Researcher: A histidine in one of the target's loops lies among several aromatic rings of this minibinder. The target is TraF, the conjugative transfer signal peptidase of Photobacterium damselae.

Target sequence: MKKKLMIGLPIALFFLMIEFHQGYRINLSISYPPGIYKITSQGQYNKGDLVLFCPPNIPSVHEAMSRGYLGFSFECESGIMPTVKKIFGLSGDKISLDTFVYINNQLVPYTTILSQDSKQRSLPKLNDFTVPRHSVFLLSDHLPTVSFDSRYYGAVSLERVISHIEPIYTW

Starting binder: MKKYSLKIRLFAFLLEIPYEINHAIGSRFFPGFYSREYVDEYLKSIRENPEYYYEFYRNFFRR

Predicted structure:
Amino acid sequence: MKKKLMIGLPIALFFLMIEFHQGYRINLSISYPPGIYKITSQGQYNKGDLVLFCPPNIPSVHEAMSRGYLGFSFECESGIMPTVKKIFGLSGDKISLDTFVYINNQLVPYTTILSQDSKQRSLPKLNDFTVPRHSVFLLSDHLPTVSFDSRYYGAVSLERVISHIEPIYTW
Amino acid sequence: MKKYSLKIRLFAFLLEIPYEINHAIGSRFFPGFYSREYVDEYLKSIRENPEYYYEFYRNFFRR
Repeated sequence: MKKKLMIGLPIALFFLMIEFHQGYRINLSISYPPGIYKITSQGQYNKGDLVLFCPPNIPSVHEAMSRGYLGFSFECESGIMPTVKKIFGLSGDKISLDTFVYINNQLVPYTTILSQDSKQRSLPKLNDFTVPRHSVFLLSDHLPTVSFDSRYYGAVSLERVISHIEPIYTW
Repeated sequence: MKKYSLKIRLFAFLLEIPYEINHAIGSRFFPGFYSREYVDEYLKSIRENPEYYYEFYRNFFRR
């Protein structure tokens, strides 16, 4: 019994490492349905694409990690766990961040920009901006009211985008 | 008060169950992701806009 388990555990761990290398990822956040996702392709990114990316390595993102909005992982630099969001803005789009998110003067439905979280801790406030070259503006349309995304940390460089991603199974 | 079809109301009710389970179980392992407050905000969003989530899930996995 114990010898079979000792042999089976290393084999199972090796198989899991192979699955991770094949592009399978687990999403734990509610900003998109929690579950198993698979990275698919890199390259041309368009509005509406679901992507896996490394959030910017800035103080507000590290504060979000300490509050539990973002997880810890070795996949991104500085221990930031990769996150799943959807592309809502591309290079050159004009972002207006007031009470809601506006892209090219059009309201993004159900988005809300909060000054404080549910525990009355401050959230970042950003000025309006134009999405820089080689960058994308990322939001959640699964939890648009409270998602911690580009409305709080700004546009994300394409260098930080790992790939397109798609859901396989969610719980 | 908006009146939703039975299909939409049933979908919203059934969608809430996994997220209550995520809080009950997931918060023990991942407390920041599945806190009572965060799950409650999501459940509130479902209850206020059930058609939105019906269409979201209909399109999220299918072509």

Modeller: That is the target's H142. Every structure and outcome here is computed, with a model's rating of the interface standing in for measurement. Each mutant is built on the running best and compared with it.

Researcher: What happens when the binder takes F to V at position 30 and F to A at position 56?

Modeller: Predicted binding is far weaker, and the mutant has no reliable placement. The binder's F30, in a loop, rests on the target's L28, while F56 in helix 3 covers the target's Y32, P33, D141 and H142. Both edits shrink a hydrophobic contact, so either could be responsible.

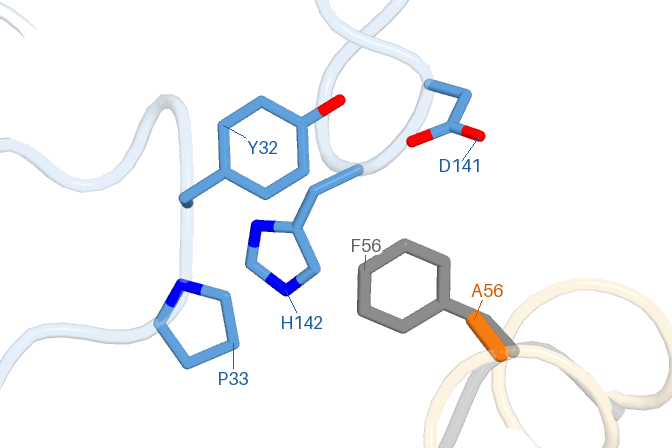
F to A at position 56 beside the target's Y32, P33, D141 and H142, with the old side chain gray, the new one orange and target residues blue. Here and below, any dashes link polar atoms that lie close in one sampled model; the discussion ignores those that don't recur across predictions.

Researcher: And E to Q at position 37 with E to P at position 41?

Modeller: That ranks worse, with an uncertain pose. These helix 2 glutamates lie against the target's S118 and V146 respectively. Glutamine removes a charge, and proline lacks the backbone NH that a helix needs, so the helix may be distorted.

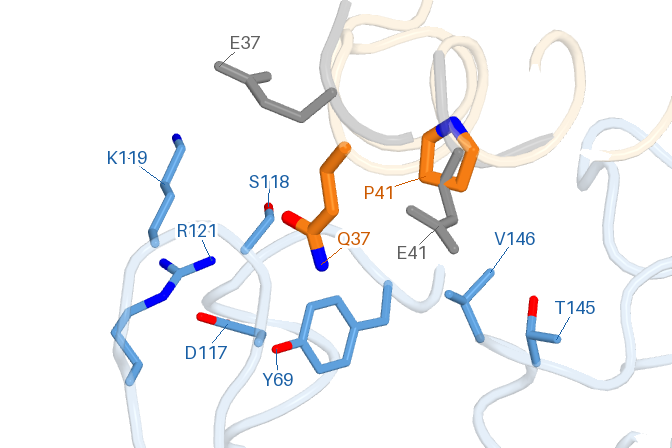
E to Q at position 37 and E to P at position 41, near the target's S118, R121 and V146.

Researcher: What about Y to S at position 38 and Y to T at position 42?

Modeller: The modelled interface deteriorates sharply, leaving no trustworthy pose. Both helix 2 tyrosines press on the target's I30 and L143. Y38 also reaches the target's V146, and Y42 packs against and hydrogen-bonds to its H142. Small polar side chains probably leave this hydrophobic patch uncovered.

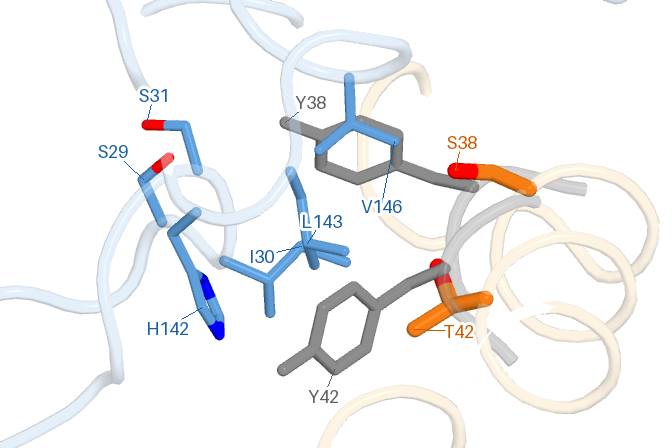
Y to S at position 38 and Y to T at position 42, by the target's I30, H142, L143 and V146.

Researcher: In helix 1, R to F at position 9 and Y to L at position 19?

Modeller: It is a much poorer predicted binder and cannot be placed with confidence. The binder's R9 has no lasting contact, whereas Y19 sits on the target's I30 and P34. That makes the lost ring the likelier cause, though an effect of F9 on the fold is possible.

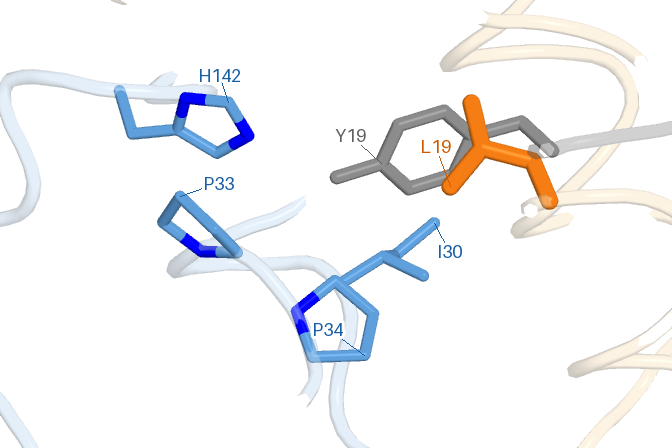
Y to L at position 19, with the target's I30, P33, P34 and H142.

Researcher: How does G to I at position 26 fare with Y to L at position 38?

Modeller: The modelled interface improves, and this becomes the running best. Glycine makes no steady contact, while isoleucine grazes the target's L28 and W171 and may also stabilize helix 1. Leucine keeps the packing on the target's I30 and L143 but lets go of V146. Elsewhere, the binder's Y19 reaches the target's H142, and its N22 and Y34 gain hydrogen bonds to the target's W171 and S29 backbone respectively. Neither edit can take sole credit.

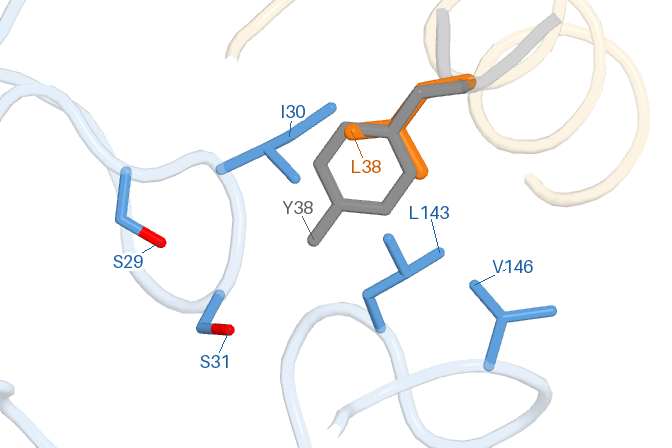
Y to L at position 38, by the target's I30, L143 and V146.

Researcher: Suppose we make L to Y at position 38 and E to K at position 55.

Modeller: That ranks far worse. The restored tyrosine lies on the target's Y69 instead of I30 and L143, and the new hydrogen bonds from the binder's N22 and Y34 disappear. Position 55 in helix 3 has no stable contact with either side chain. Leucine may fit this design better, but the charge reversal could also matter.

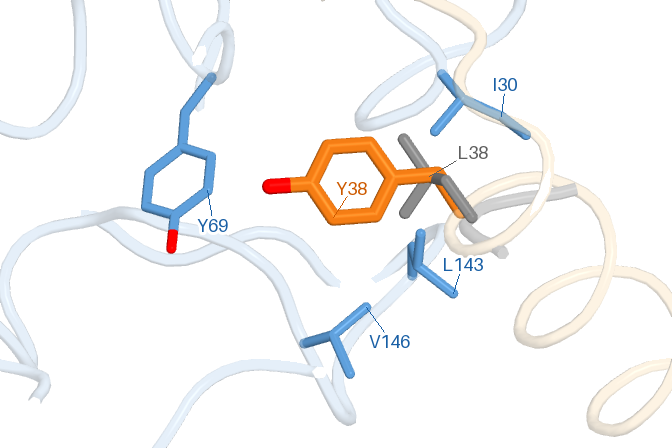
L to Y at position 38, among the target's I30, Y69, L143 and V146.

Researcher: What of F to L at position 56 and R to E at position 63?

Modeller: Predicted binding is much weaker, with no dependable pose. The binder's terminal R63 is near the target's K86, so glutamate ought to relieve repulsion. Suspicion falls on leucine, which offers less flat surface than F56 to the target's Y32, P33 and H142.

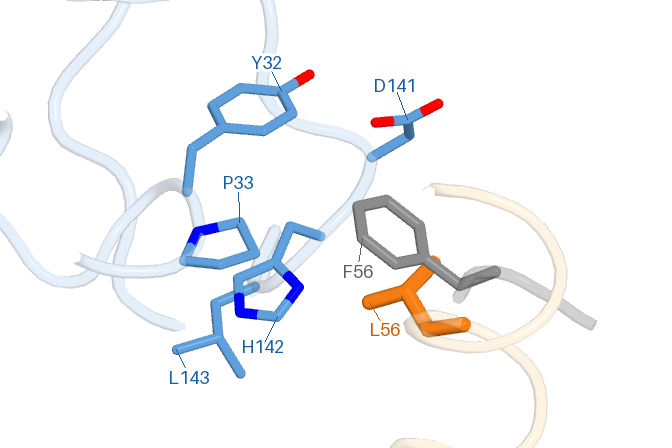
F to L at position 56, facing the target's Y32, P33, D141 and H142.

Researcher: And I to L at position 26 with N to I at position 49?

Modeller: The mutant is far inferior by the score. Leucine loses the light touch on the target's L28 and W171. Loop position 49 goes from skimming the target's Y110 to packing on it, and the binder's Y52 gains the target's P144. However, the binder's Y34 and E41 lose hydrogen bonds to the target's S29 backbone and T145. These shifts only partly explain so large a drop.

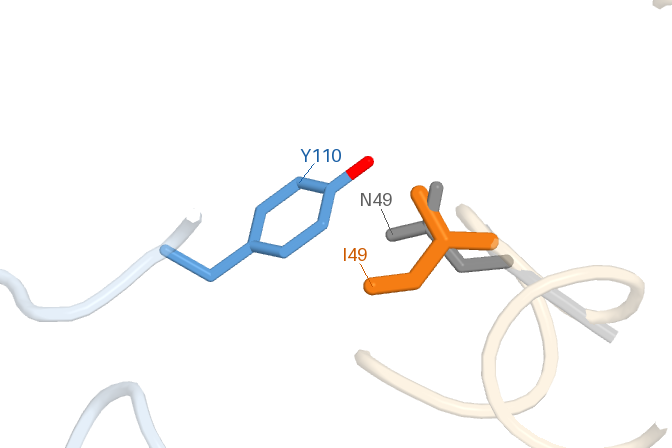
N to I at position 49, beside the target's Y110.

Researcher: What do E to R at position 41 and Y to R at position 42 do?

Modeller: The modelled interface deteriorates greatly, and the placement becomes unreliable. The binder's E41 hydrogen-bonds to the target's T145 and rests on V146, while Y42 bridges the target's I30, H142 and L143. Long, charged arginines are plausibly a poor match for this largely nonpolar surface.

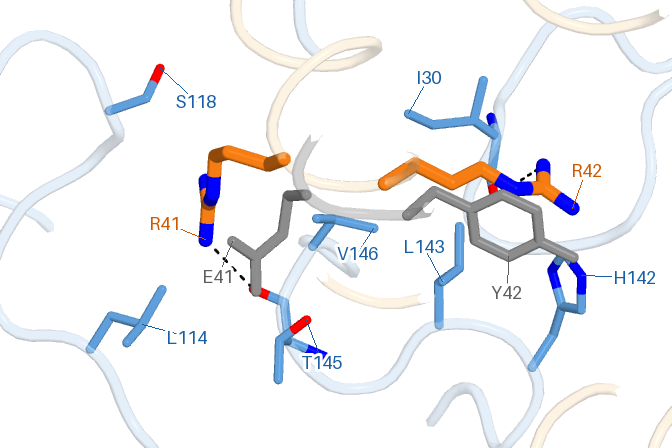
E to R at position 41 and Y to R at position 42, near the target's I30, H142, T145 and V146.

Researcher: How about E to D at position 37 and R to K at position 63?

Modeller: It ranks about the same, so the running best stays. Aspartate keeps the contact with the target's S118 and adds a hydrogen bond to it. Lysine makes no steady contact, where arginine sat near the target's like-charged K86. Both edits preserve charge, which may be why so little changes.

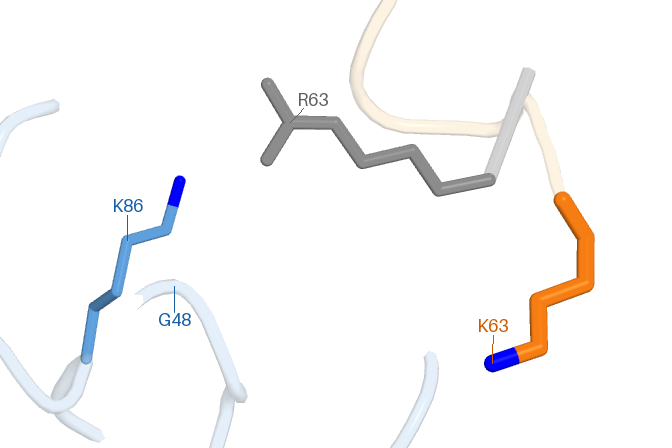
R to K at position 63, with the target's G48 and K86.

Researcher: Take E to Y at position 41 and Y to L at position 57.

Modeller: That is a far poorer predicted binder, without a credible pose. The binder's Y57 in helix 3 packs on the target's P33 and H142 and hydrogen-bonds to the histidine, a bond leucine cannot make. Tyrosine at position 41 might also crowd the target's T145 and V146.

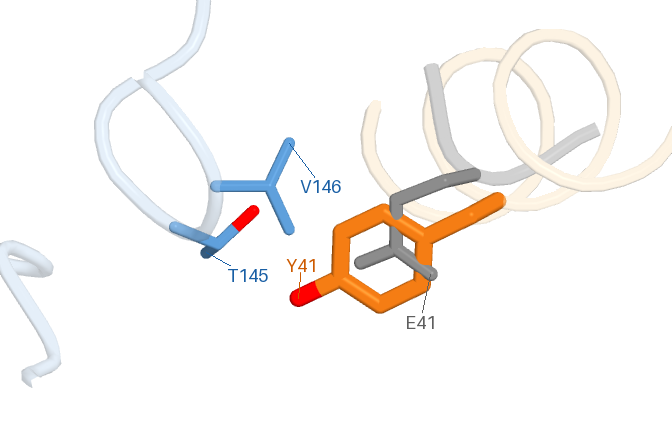
E to Y at position 41, by the target's T145 and V146.

Researcher: And S to T at position 27 with E to R at position 41?

Modeller: Predicted binding is far weaker, and the pose is unresolved. The binder's S27 in helix 1 has no regular target contact. With Y42 intact this time, arginine in place of glutamate beside the target's T145 and V146 looks suspect, although branched threonine could disturb its helix.

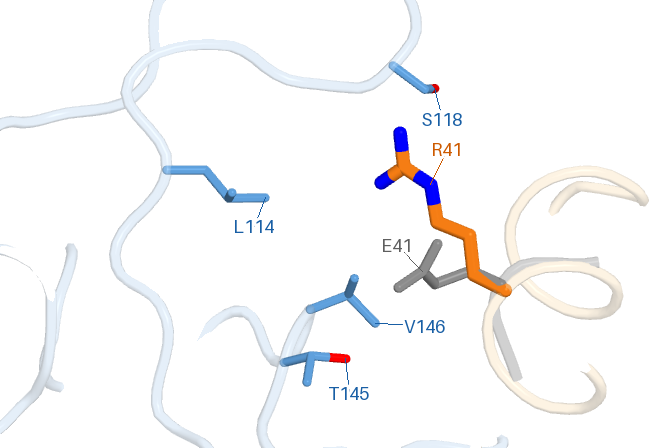
E to R at position 41, near the target's L114, S118, T145 and V146.

Researcher: What comes of P to R at position 18 and Y to K at position 34?

Modeller: This is superior by the score and becomes the running best. Proline in helix 1 only brushes the target's W171, but arginine lies against it and hydrogen-bonds to its backbone and to the target's T170. The binder's N22 now packs on W171 too, shifting its hydrogen bond to the backbone, and I26 settles on the target's L28.

There are costs. In the binder's loop, lysine gives up all that Y34 does on the target's L28, S29, I30 and P34. The binder's F33 also leaves the target's L70, and E41 loses its bond to the target's T145. I infer that the gains along helix 1 outweigh these losses.

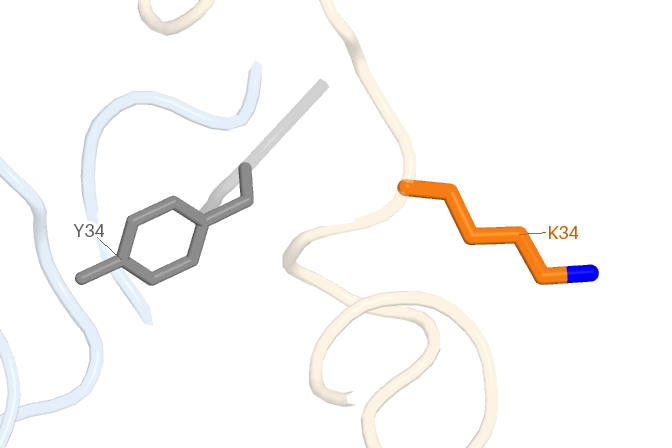
Y to K at position 34, with no target residue close enough to draw.

Researcher: What about I to Y at position 26 and Y to I at position 53?

Modeller: The mutant ranks worse. Tyrosine at position 26 keeps the target's L28 and hydrogen-bonds to W171, but loses P34. In helix 3, Y53 packs on the target's H142 and bonds to its backbone, while isoleucine hardly reaches it. The binder's Y19 also loses H142, and R18 loses its bond to the target's T170. A looser hold on the histidine is a plausible cause.

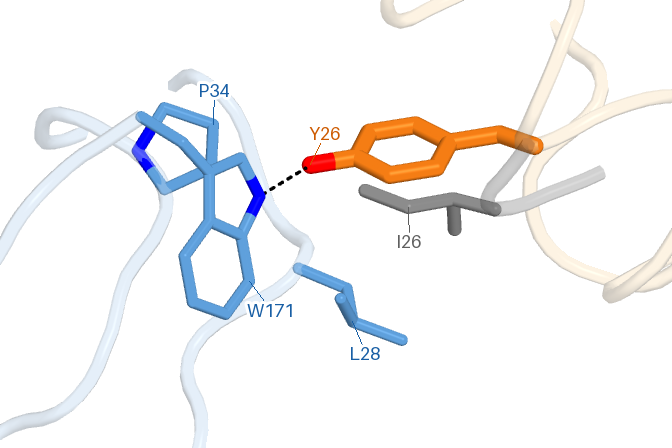
I to Y at position 26, with the target's L28, P34 and W171.

Researcher: And Y to P at position 42 with R to Y at position 63?

Modeller: The modelled interface deteriorates severely, and no convincing pose emerges. The binder's R63 has no steady contact in the running best. Proline is the likelier problem, since it removes the ring against the target's I30, H142 and L143 and may bend helix 2.

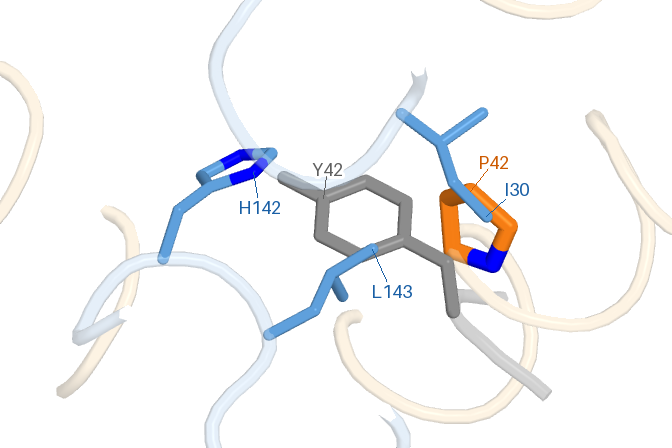
Y to P at position 42, by the target's I30, H142 and L143.

Researcher: How does I to Y at position 26 do with Y to D at position 42?

Modeller: It ranks far worse, with a doubtful placement. The other mutant carrying Y26 keeps its pose, which points toward aspartate. A short, charged side chain would cover the target's I30 and L143 poorly.

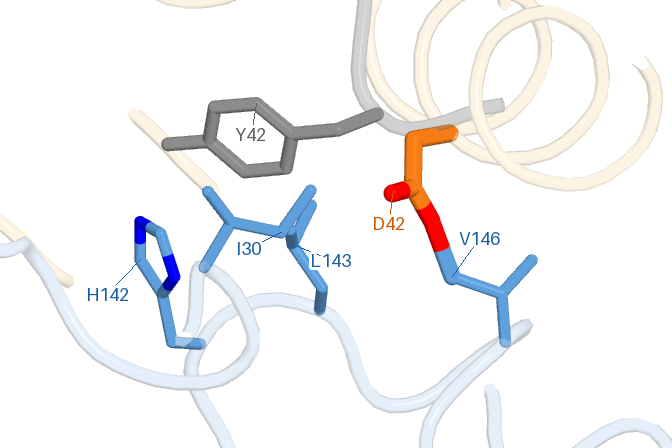
Y to D at position 42, facing the target's I30, H142, L143 and V146.

Researcher: Consider Y to N at position 19 and N to L at position 49.

Modeller: Predicted binding is much weaker, with no secure pose. The binder's Y19 now spans the target's I30, P34 and H142 and hydrogen-bonds to the histidine, a reach asparagine probably lacks. N49 only skims the target's Y110, but both mutants with a hydrophobic residue there fare badly, so leucine may contribute.

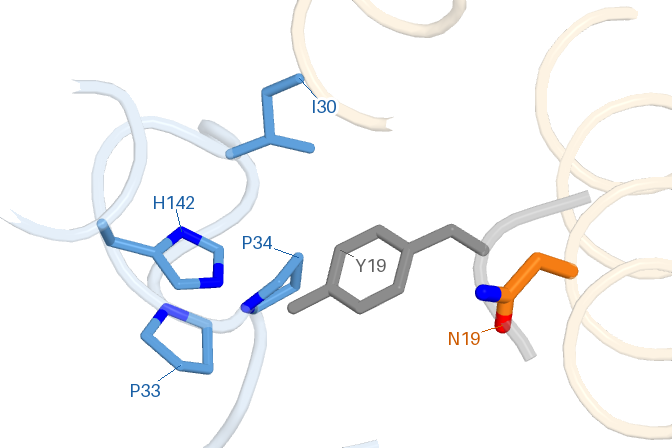
Y to N at position 19, near the target's I30, P33, P34 and H142.

Researcher: What about Y to F at position 52 and Y to D at position 53?

Modeller: That is far inferior by the score, and its pose is unreliable. The binder's Y52 in helix 3 rests on the target's Y110 and P144 and hydrogen-bonds to the D141 backbone. Phenylalanine keeps the ring but lacks the hydroxyl. Aspartate removes the ring on the target's H142 and puts negative charge near its D141. Either could hurt.

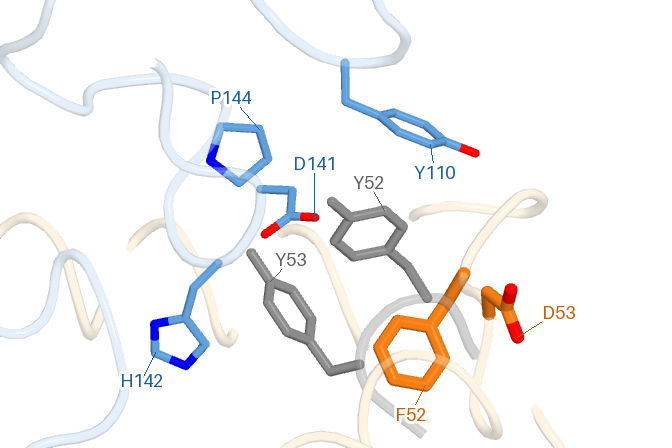
Y to F at position 52 and Y to D at position 53, by the target's Y110, D141, H142 and P144.

Researcher: And E to A at position 41 with F to W at position 56?

Modeller: This is a better predicted binder and becomes the running best. Tryptophan keeps the packing on the target's Y32, P33, D141 and H142 and adds hydrogen bonding to the side chain and backbone of D141, likely through its ring NH. Helix-friendly alanine still touches the target's V146, which the binder's L38 now reaches too. The binder's Y53 loses its bond to the target's H142 backbone. The new bonding is an attractive explanation, but alanine may share the credit.

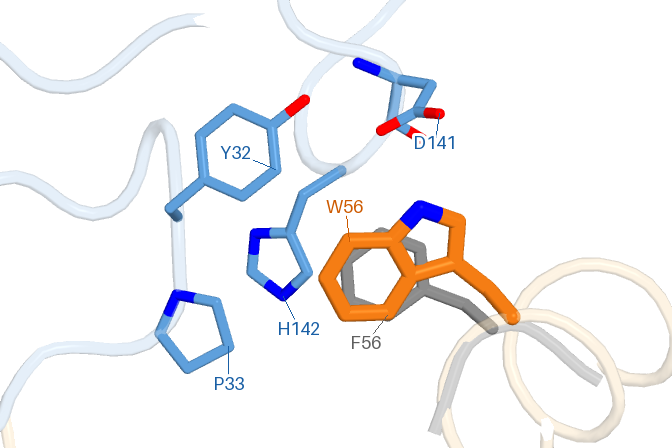
F to W at position 56, with the target's Y32, P33, D141 and H142.

Researcher: Which design comes out best overall?

Modeller: That one, which ranks far better than the start and has a confidently predicted interface. It carries R18, I26, K34, L38, A41 and W56.

Final binder: MKKYSLKIRLFAFLLEIRYEINHAIISRFFPGFKSRELVDAYLKSIRENPEYYYEWYRNFFRR

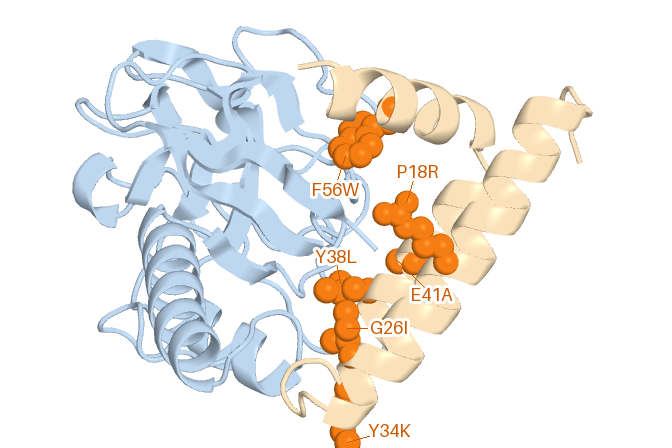
The final complex, with the target pale blue, the binder pale orange and side chains that differ from the start as orange spheres.

Researcher: So what does this target want from a binder?

Modeller: The predictions favor aromatic rings around the target's H142 and neighbouring I30 and P33. That means tyrosines at binder positions 19, 42 and 57, which both pack and hydrogen-bond, and tryptophan at 56, which also engages the target's D141. They favor keeping Y52 and Y53 by the target's P144. F60 and F61 cover the target's P167, though no mutant tests them.

Around that core, the favored binder has arginine at 18 against the target's W171, isoleucine at 26 on its L28, and leucine at 38 and alanine at 41 by its V146. The tyrosine at 34 appears dispensable. The predictions argue against shrinking the core rings, putting charge at 42 or 53, placing bulky residues at 41, or introducing proline into helix 2. Since every mutant pairs its edits, each single-position preference remains an inference.